Researcher: The target is the DUF3055 domain-containing protein from Jeotgalicoccus, and the binder is a nanobody.
Target sequence: MKNLYLYDDEENSAVRFVGIAGDYGRYDLTVVHTTKFFGKTLVLNMQNNKFSIMGPDDLEEPGYVEFALDLNENQAAEVKDFLNQVLSPGWFSE
Starting nanobody, numbered sequentially: QVQLVETGGGLVQPGGSLRLSCTASGFTFDIYEVTWYRQAPGKQRELVAVILIIFNATNYTDSVRGRFTISRDNTKNMVYLQMNSLKPEDTAVYYCNVNRTKSWGQGTQVTVSS

The two are predicted to dock like this:
Amino acid sequence: MKNLYLYDDEENSAVRFVGIAGDYGRYDLTVVHTTKFFGKTLVLNMQNNKFSIMGPDDLEEPGYVEFALDLNENQAAEVKDFLNQVLSPGWFSE
Amino acid sequence: QVQLVETGGGLVQPGGSLRLSCTASGFTFDIYEVTWYRQAPGKQRELVAVILIIFNATNYTDSVRGRFTISRDNTKNMVYLQMNSLKPEDTAVYYCNVNRTKSWGQGTQVTVSS
């Protein structure tokens, strides 16, 4: 069978799988640094399969992390504390 | 640069339907995400729906889940917001945003009133 690709992109990427215990729950996150999204990072909530493409500015948008990852306000605050450290430029380059 | 044009708004009775369109023109970069926001008079702009284009993954704010559907026309670089079972609370100016930039179009007015 002959495959017809509309696109077929490949890159080497850093992927981080993180389990975090917080006061308002546990968070199981996948974080993918990629060149496809203009320096933003793919963040997956593995508990509910919600994901989003996030940069540092998006963490400051009121309600966005709650909306994107299906978290309540208290949970989103704990996840933002972690994401602020991970979405900083250059952390994958170490 | 990208210019965004929102169309499809109008006056509709409660329970009715509208389909909004988001058309991007003059752009030379990849679109990976389209987000619909809305802003009612005297209120802050709020998130309504998102589509992550490459993944065809969607999400919705709770107040519209099950009534609104965001989708993409693969052939025309257009994104739609199908709004069914409209309520007076849905009255707002609706904006689309590409890749969640700080650039906004003029929006399209949706008014749900008898």
The structures and the verdicts on binding are all computed estimates of interface quality, and no experiment stands behind them. The first variant carries the mutation R100I, in CDR3. What does it do?

Modeller: The modelled interface deteriorates sharply, so the starting design stays the parent sequence. In the parent, the binder's R100 forms a salt bridge with the target's D58, hydrogen-bonds to Y64 and to the backbone of I53, and rests against D58 and Y64. It also sits near K40, a like charge that it tolerates. With I100 the model no longer settles on a trustworthy placement, so there are no new contacts to read. A likely reason is that isoleucine has neither the charge nor the hydrogen-bonding groups to replace arginine beside an acidic residue.

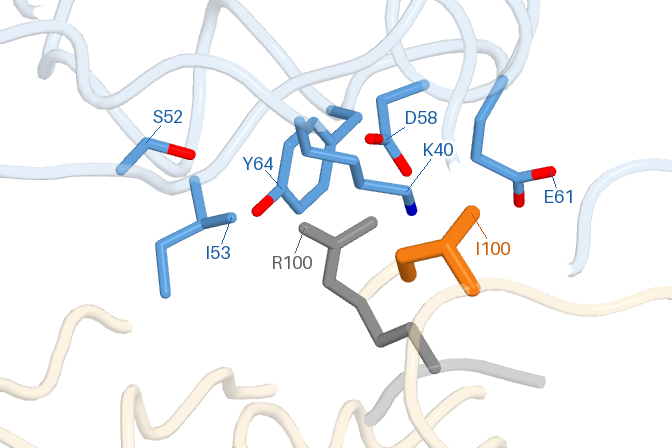
R100I in close-up, with the old side chain in gray, the new one in orange and target residues including K40, D58, E61 and Y64 in blue. Throughout, dashed lines are the polar contacts of just the one model drawn; the text counts only contacts that most of the models share.

Researcher: Next door in CDR3, what happens with N99A on the same parent sequence?

Modeller: There is a large predicted loss here too, and N99 is kept. The contacts don't explain it well: the binder's N99 only grazes the target's K40, yet with A99 the placement becomes unreliable. Alanine is smaller and lacks the polar amide, so the asparagine may matter for more than its slight touch on the target, but the model doesn't show how.

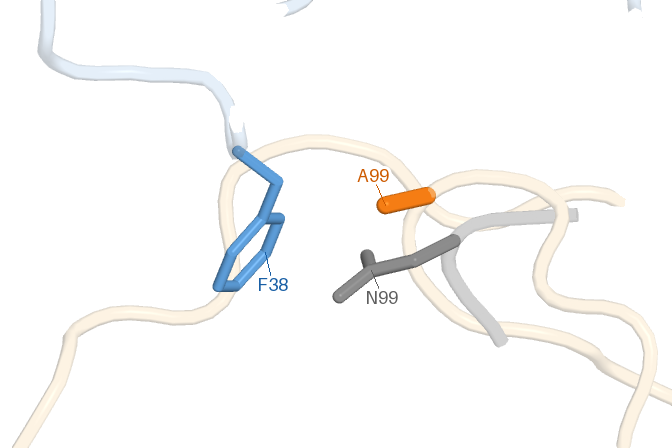
N99A in close-up, with the target's F38 drawn.

Researcher: And if the same residue becomes long and greasy instead, as in N99M?

Modeller: The modelled interface deteriorates, though the drop is not described as a large one. The parent sequence is unchanged. Again the starting point is a faint contact between the binder's N99 and the target's K40, and again the variant has no dependable placement. Methionine restores bulk but not polarity, so the loss of the polar amide is one feature both failed replacements share. That remains a tentative reading.

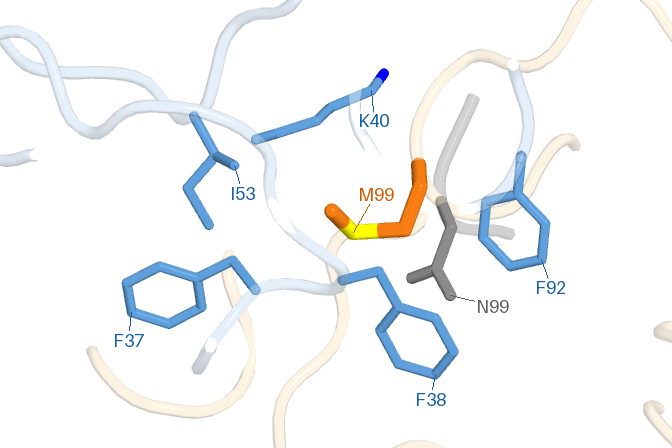
N99M in close-up, with target residues F37, F38, K40, I53 and F92 drawn.

Researcher: Moving to CDR1, how does F29D fare?

Modeller: This one brings a predicted gain, and D29 is carried into the new parent sequence. Neither the old phenylalanine nor the new aspartate makes a steady contact with the target, so the interface itself doesn't account for the improvement. One possible reason is that a large greasy side chain gains little where it has no target surface to cover, while a charged one is comfortable in water.

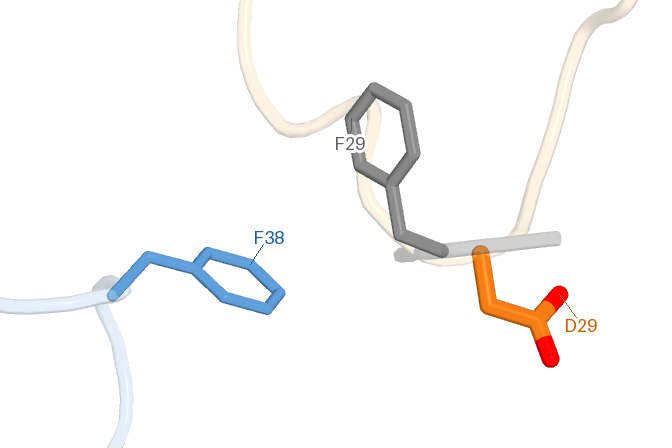
F29D in close-up, with the target's F38 drawn.

Researcher: The next variant combines three mutations: D29S and E33D in CDR1, and F55W in CDR2. What is the result?

Modeller: The modelled interface deteriorates, and none of the three is kept. Position 29 has no steady target contact before or after. The binder's E33 lightly touches the target's I53 and Y64, and D33 loses even that. F55 rests against Y7 and F37; W55 keeps F37, gives up Y7, and reaches L42 and F51. Meanwhile, the binder's L52 loses its contact with I53. Weaker cover over I53 may contribute, but the three mutations arrive together, so no single one can be blamed.

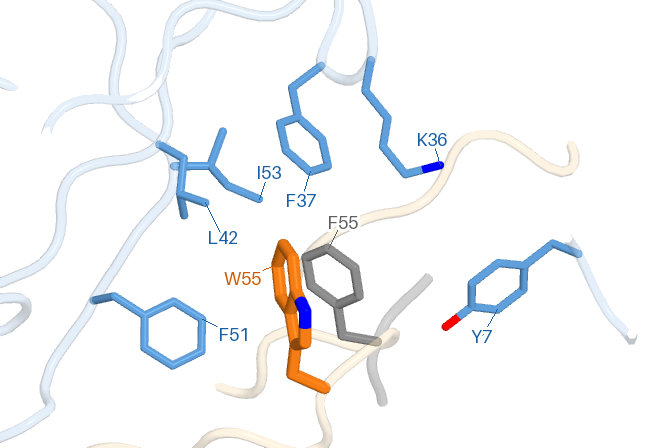
F55W in close-up, with target residues including Y7, F37, L42 and F51 drawn.

Researcher: What about a single CDR1 mutation, I31S?

Modeller: It gives a predicted loss, so I31 stays in the parent sequence. Neither the isoleucine nor the serine has a steady contact with the target. The visible change is elsewhere: the binder's L52 no longer rests against the target's I53. Losing that greasy contact could explain the poorer result, although the model doesn't show why a change at position 31 should cause it.

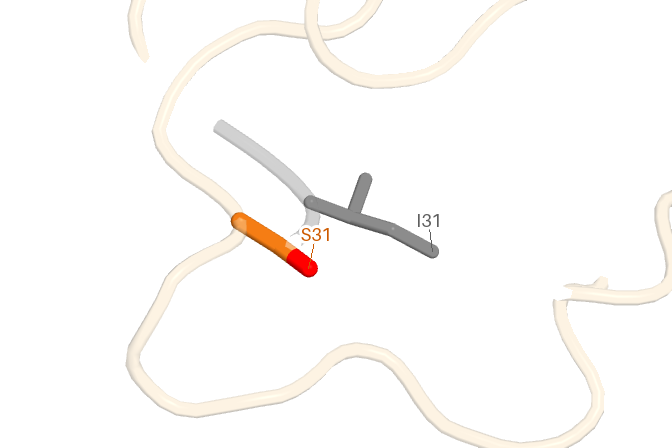
I31S in close-up, where no target residue is close enough to be drawn.

Researcher: Now three CDR2 mutations together: L52I, I54R and F55Y. Do they help?

Modeller: The modelled interface improves, and all three enter the parent sequence. At position 52, isoleucine keeps leucine's contacts with the target's F51 and I53. At 54, the old isoleucine rests against Y7; R54 does so too, and adds a salt bridge with D9, despite sitting near the like-charged K36. Y55 keeps the contact with Y7 but loses the one with F37. The new charge pairing with D9 is a plausible source of the gain, but the variant doesn't separate it from the other two changes.

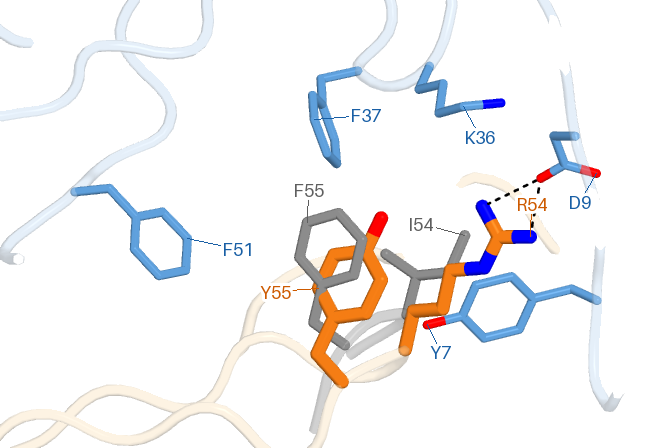
I54R and F55Y in close-up, with target residues Y7, D9, K36, F37 and F51 drawn.

Researcher: Back in CDR3, does a polar but uncharged residue work at position 100, as in R100N?

Modeller: The predicted loss is large, and R100 remains. In this parent sequence, the binder's arginine still has its salt bridge with the target's D58, its hydrogen bonds to Y64 and the backbone of I53, and its packing against Y64, with K40 nearby. The N100 variant has no reliable placement. Asparagine is polar but carries no positive charge, which suggests that polarity alone is not enough opposite D58.

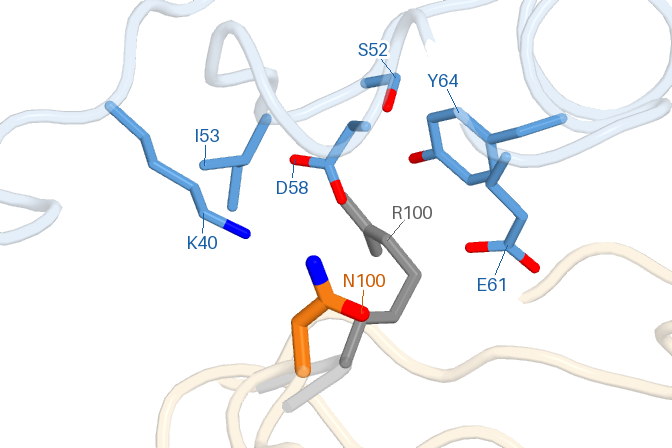
R100N in close-up, laid onto the earlier design's pose, with target residues including I53, D58 and Y64 drawn.

Researcher: If D29 loses its charge but keeps much the same size, as in D29N, what changes?

Modeller: Almost nothing: the modelled interface holds level, and D29 stays. The aspartate only brushes the target's F38, and N29 has no steady contact at all. The binder's R54 also moves out of the close range of the target's K36, which removes a like-charge neighbour. With so little contact at position 29, it is reasonable that a swap between two small polar residues matters little.

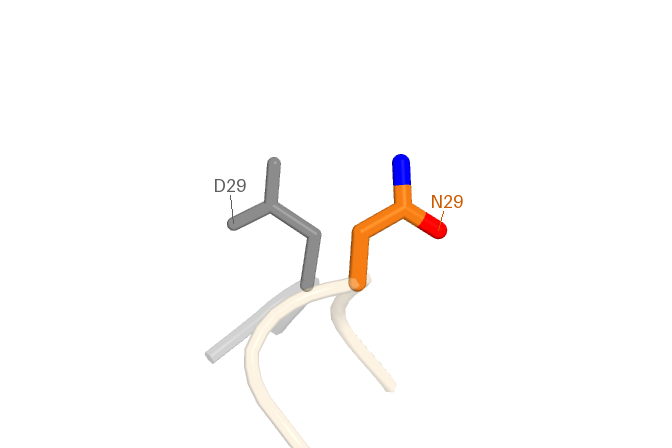
D29N in close-up, where no target residue is close enough to be drawn.

Researcher: Position 100 again, this time R100P?

Modeller: The modelled interface deteriorates badly, and the parent sequence keeps its arginine. What is given up is the same set of contacts: the salt bridge with the target's D58, the hydrogen bonds to Y64 and the backbone of I53, and the packing on Y64. The model finds no convincing placement for the P100 variant. Proline has no charge to offer D58, which is probably enough to explain the fall.

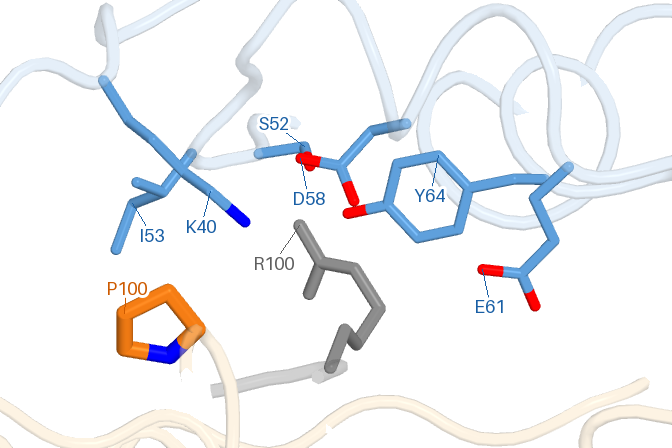
R100P in close-up, laid onto the earlier design's pose, with target residues including K40, D58, E61 and Y64 drawn.

Researcher: Another triple variant: D29Y in CDR1, N59T in CDR2 and R100N in CDR3. How does it compare?

Modeller: It shows a large predicted loss, and nothing is carried forward. Before the change, D29 grazes the target's F38, N59 rests against F67 and hydrogen-bonds to its backbone, and R100 makes its contacts with D58, Y64 and I53. Afterwards, no placement is dependable enough to read contacts from. R100N alone already causes a large drop in this same parent sequence, so it is a sufficient explanation. What D29Y and N59T contribute can't be told.

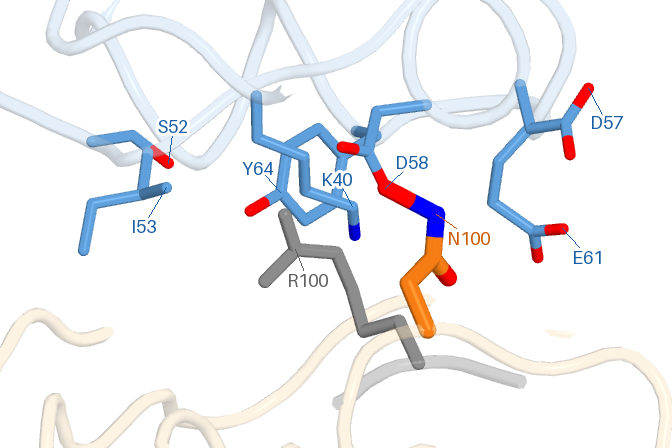
R100N in close-up, with target residues including I53, D57, D58 and Y64 drawn.

Researcher: In CDR2, what if the residue at 52 becomes aromatic, with I52F?

Modeller: The modelled interface improves, and F52 joins the parent sequence. Both the isoleucine and the phenylalanine rest against the target's F51 and I53, so the list of partners at this position doesn't change. The binder's N59 even loses its packing on F67. A fair inference is that the larger aromatic side chain covers the greasy F51 and I53 more fully.

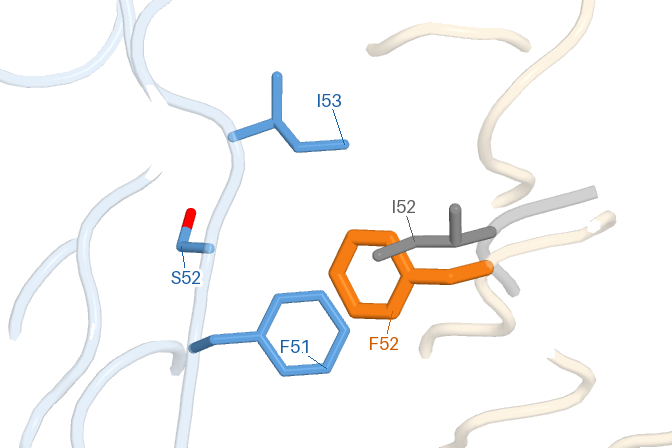
I52F in close-up, with target residues F51, S52 and I53 drawn.

Researcher: Then Y55F, also in CDR2?

Modeller: No real change is predicted, and Y55 is kept. The tyrosine rests against the target's Y7; the phenylalanine does too, and also reaches F37 and F51. Those extra contacts don't translate into a better verdict. Both residues are aromatic and of similar size, which may be why this greasy part of the target accepts either.

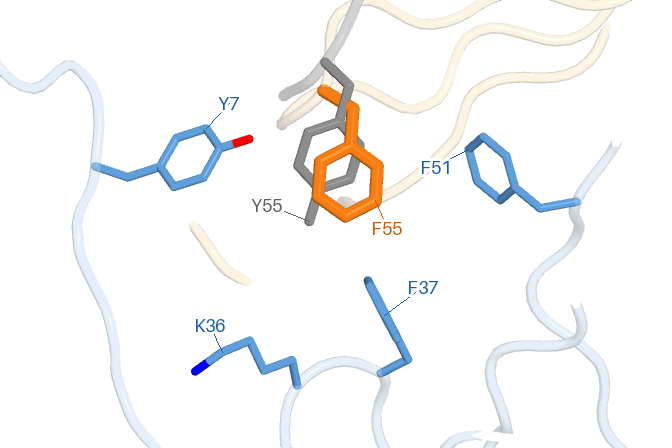
Y55F in close-up, with target residues Y7, K36, F37 and F51 drawn.

Researcher: What follows from reversing the charge at position 54, with R54E?

Modeller: A large predicted loss follows, and R54 stays. The arginine rests against the target's Y7 and forms a salt bridge with D9, with K36 close by. E54 gives up both of those contacts and pairs with K36 instead. Around it, the binder's Y32 swaps its contact with F37 for a hydrogen bond to K40, and Y55 gains F37. The likely problem is that a negative side chain can't pair with D9 and would be repelled by it, and the new bond to K36 doesn't make up for that.

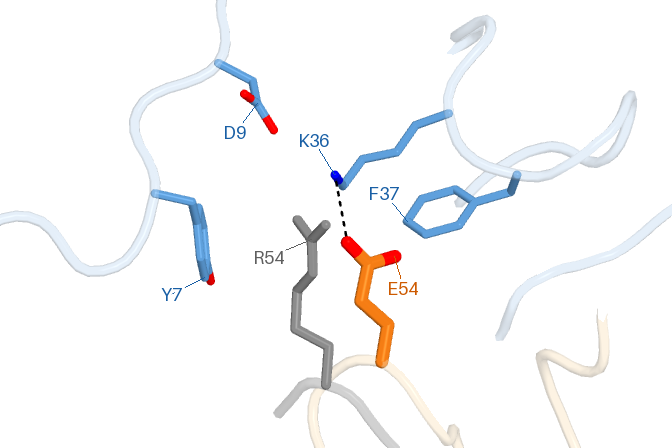
R54E in close-up, with target residues Y7, D9, K36 and F37 drawn.

Researcher: I31S comes up again, now on this later parent sequence. Is the outcome the same as before?

Modeller: No, this time the prediction is level, where earlier it was a loss. I31 stays for now. Neither residue makes a steady contact with the target, and no other contact is lost. In the earlier background, the mutation went along with a lost contact between the binder's L52 and the target's I53. Here position 52 is F52, and it keeps its hold, which may be why the serine is now tolerated.

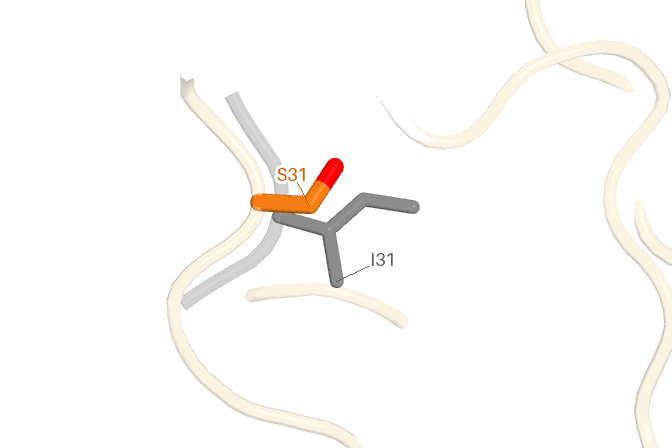
I31S in close-up on the later design, where no target residue is close enough to be drawn.

Researcher: And when I31S is joined by two CDR2 mutations, R54Y and Y55F?

Modeller: The three together give a predicted gain, and all enter the parent sequence. S31 still has no steady target contact. The old R54 touches the target's Y7 and has its salt bridge with D9; Y54 keeps Y7, adds contacts with K36 and F37, and hydrogen-bonds to both D9 and K36. F55 leaves Y7 and rests against F37, L42 and F51. Since I31S and Y55F each change little alone in this background, R54Y or the combination is the likelier source. Tyrosine is both aromatic and polar, which suits this mixed patch, but R54Y is not tested alone.

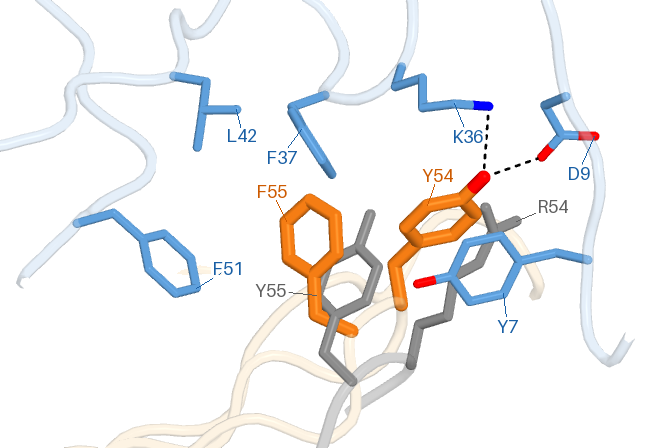
R54Y and Y55F in close-up, with target residues including Y7, D9, K36, F37 and L42 drawn.

Researcher: The next variant has D30G in CDR1, Y54E in CDR2 and R100L in CDR3. What does the model say?

Modeller: The modelled interface collapses, and the parent sequence stands. In it, D30 rests against the target's F38, Y54 has its contacts with Y7, D9, K36 and F37, and R100 forms salt bridges with both D58 and E61 while packing on D58 and Y64. None of this can be traced in the variant, which has no credible placement. Leucine can't supply the positive charge that D58 and E61 attract, so R100L probably weighs heavily, but the shares of the three mutations can't be separated.

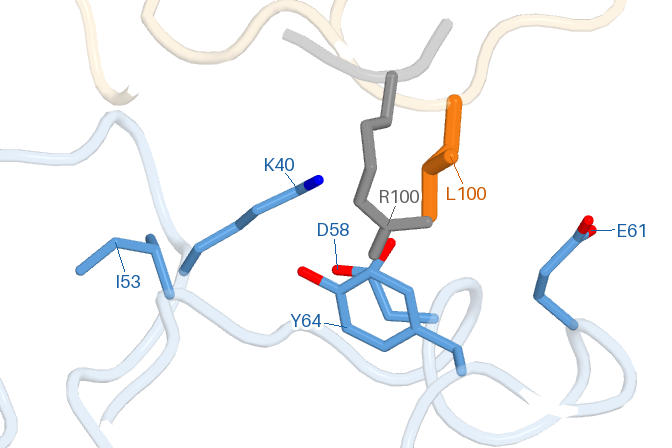
R100L in close-up, with target residues K40, I53, D58, E61 and Y64 drawn.

Researcher: What if position 52 goes back to the residue it had at the start, with F52L?

Modeller: That brings a large predicted loss, and F52 is kept. The phenylalanine rests against the target's F51, S52 and I53; L52 holds F51 and I53 but drops S52. Nearby, the binder's F55 loses L42 and A57 loses F51. The smaller, non-aromatic side chain probably covers this patch less well, and its neighbours lose contacts too.

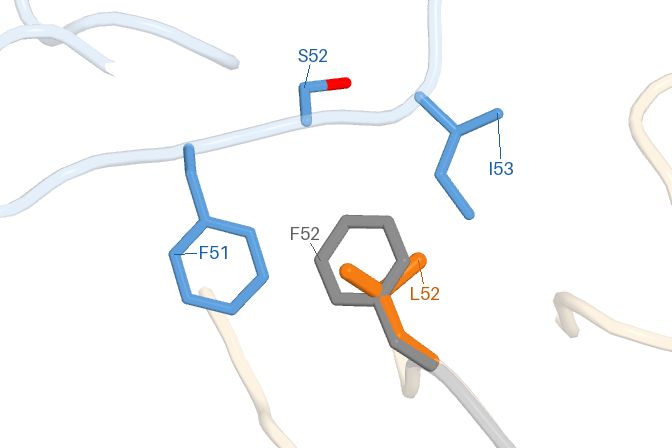
F52L in close-up, with target residues F51, S52 and I53 drawn.

Researcher: And D30N, back in CDR1?

Modeller: The prediction stays level, and D30 remains. Both the aspartate and the asparagine rest against the target's F38. That contact survives without the negative charge, so the charge is probably not what matters at this position.

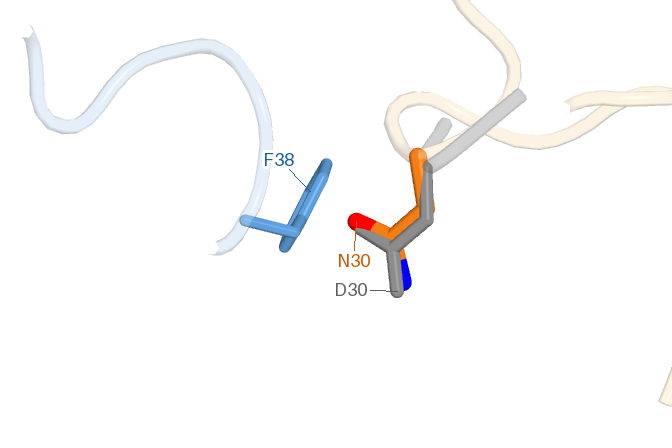
D30N in close-up, with the target's F38 drawn.

Researcher: Which sequence is the overall best, and how far is it from the start?

Modeller: It is the parent sequence as it now stands, with a large predicted gain over the starting design. It differs at four positions: F29D, I31S, L52F and I54Y. Position 55 has returned to its original phenylalanine.
Best design: QVQLVETGGGLVQPGGSLRLSCTASGFTDDSYEVTWYRQAPGKQRELVAVIFIYFNATNYTDSVRGRFTISRDNTKNMVYLQMNSLKPEDTAVYYCNVNRTKSWGQGTQVTVSS

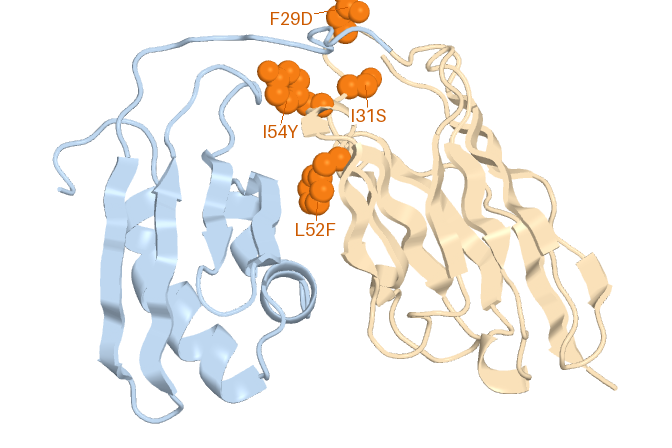
The whole modelled complex, with the target in pale blue, the nanobody in pale orange, and the side chains that differ from the start as orange spheres.

Researcher: So what does this target want from a binder?

Modeller: Above all, the predictions favor arginine at position 100, facing the target's D58, E61 and Y64. Isoleucine, asparagine and proline each fail there alone, and leucine fails in company, so an uncharged residue is best avoided. Its neighbour N99 is also best left alone, since alanine and methionine both do worse, for reasons the contacts don't reveal.

In CDR2, position 52 favors a large aromatic. Phenylalanine over the target's F51 and I53 beats isoleucine, and going from it to leucine costs a lot. Position 55 also suits an aromatic: phenylalanine and tyrosine come out level when swapped alone, while tryptophan appears only in a losing combination, so its own effect is open. Position 54 lies by the target's Y7, D9 and K36. Arginine and tyrosine both appear there in improved variants, though always alongside other mutations, while glutamate is strongly disfavored, so a negative charge near D9 is the thing to avoid.

CDR1 is more forgiving. At position 29, aspartate is favored over phenylalanine, and asparagine does as well as aspartate. Position 30 needs its contact with F38 more than its charge. Serine at 31 depends on its surroundings: it is harmful in an early background and neutral in a later one.

Other binder residues hold the edges of the modelled interface without being tested alone: Y32 against F37, F38 and I53, Y37 bonded to E61, L47 and V50 on the greasy F67, and N59 bonded to the backbone of F67. Keeping them is the cautious choice. In short, the predictions favor a positive charge for the acidic patch around D58, aromatic side chains over the greasy strand around F51, and no negative charge beside D9.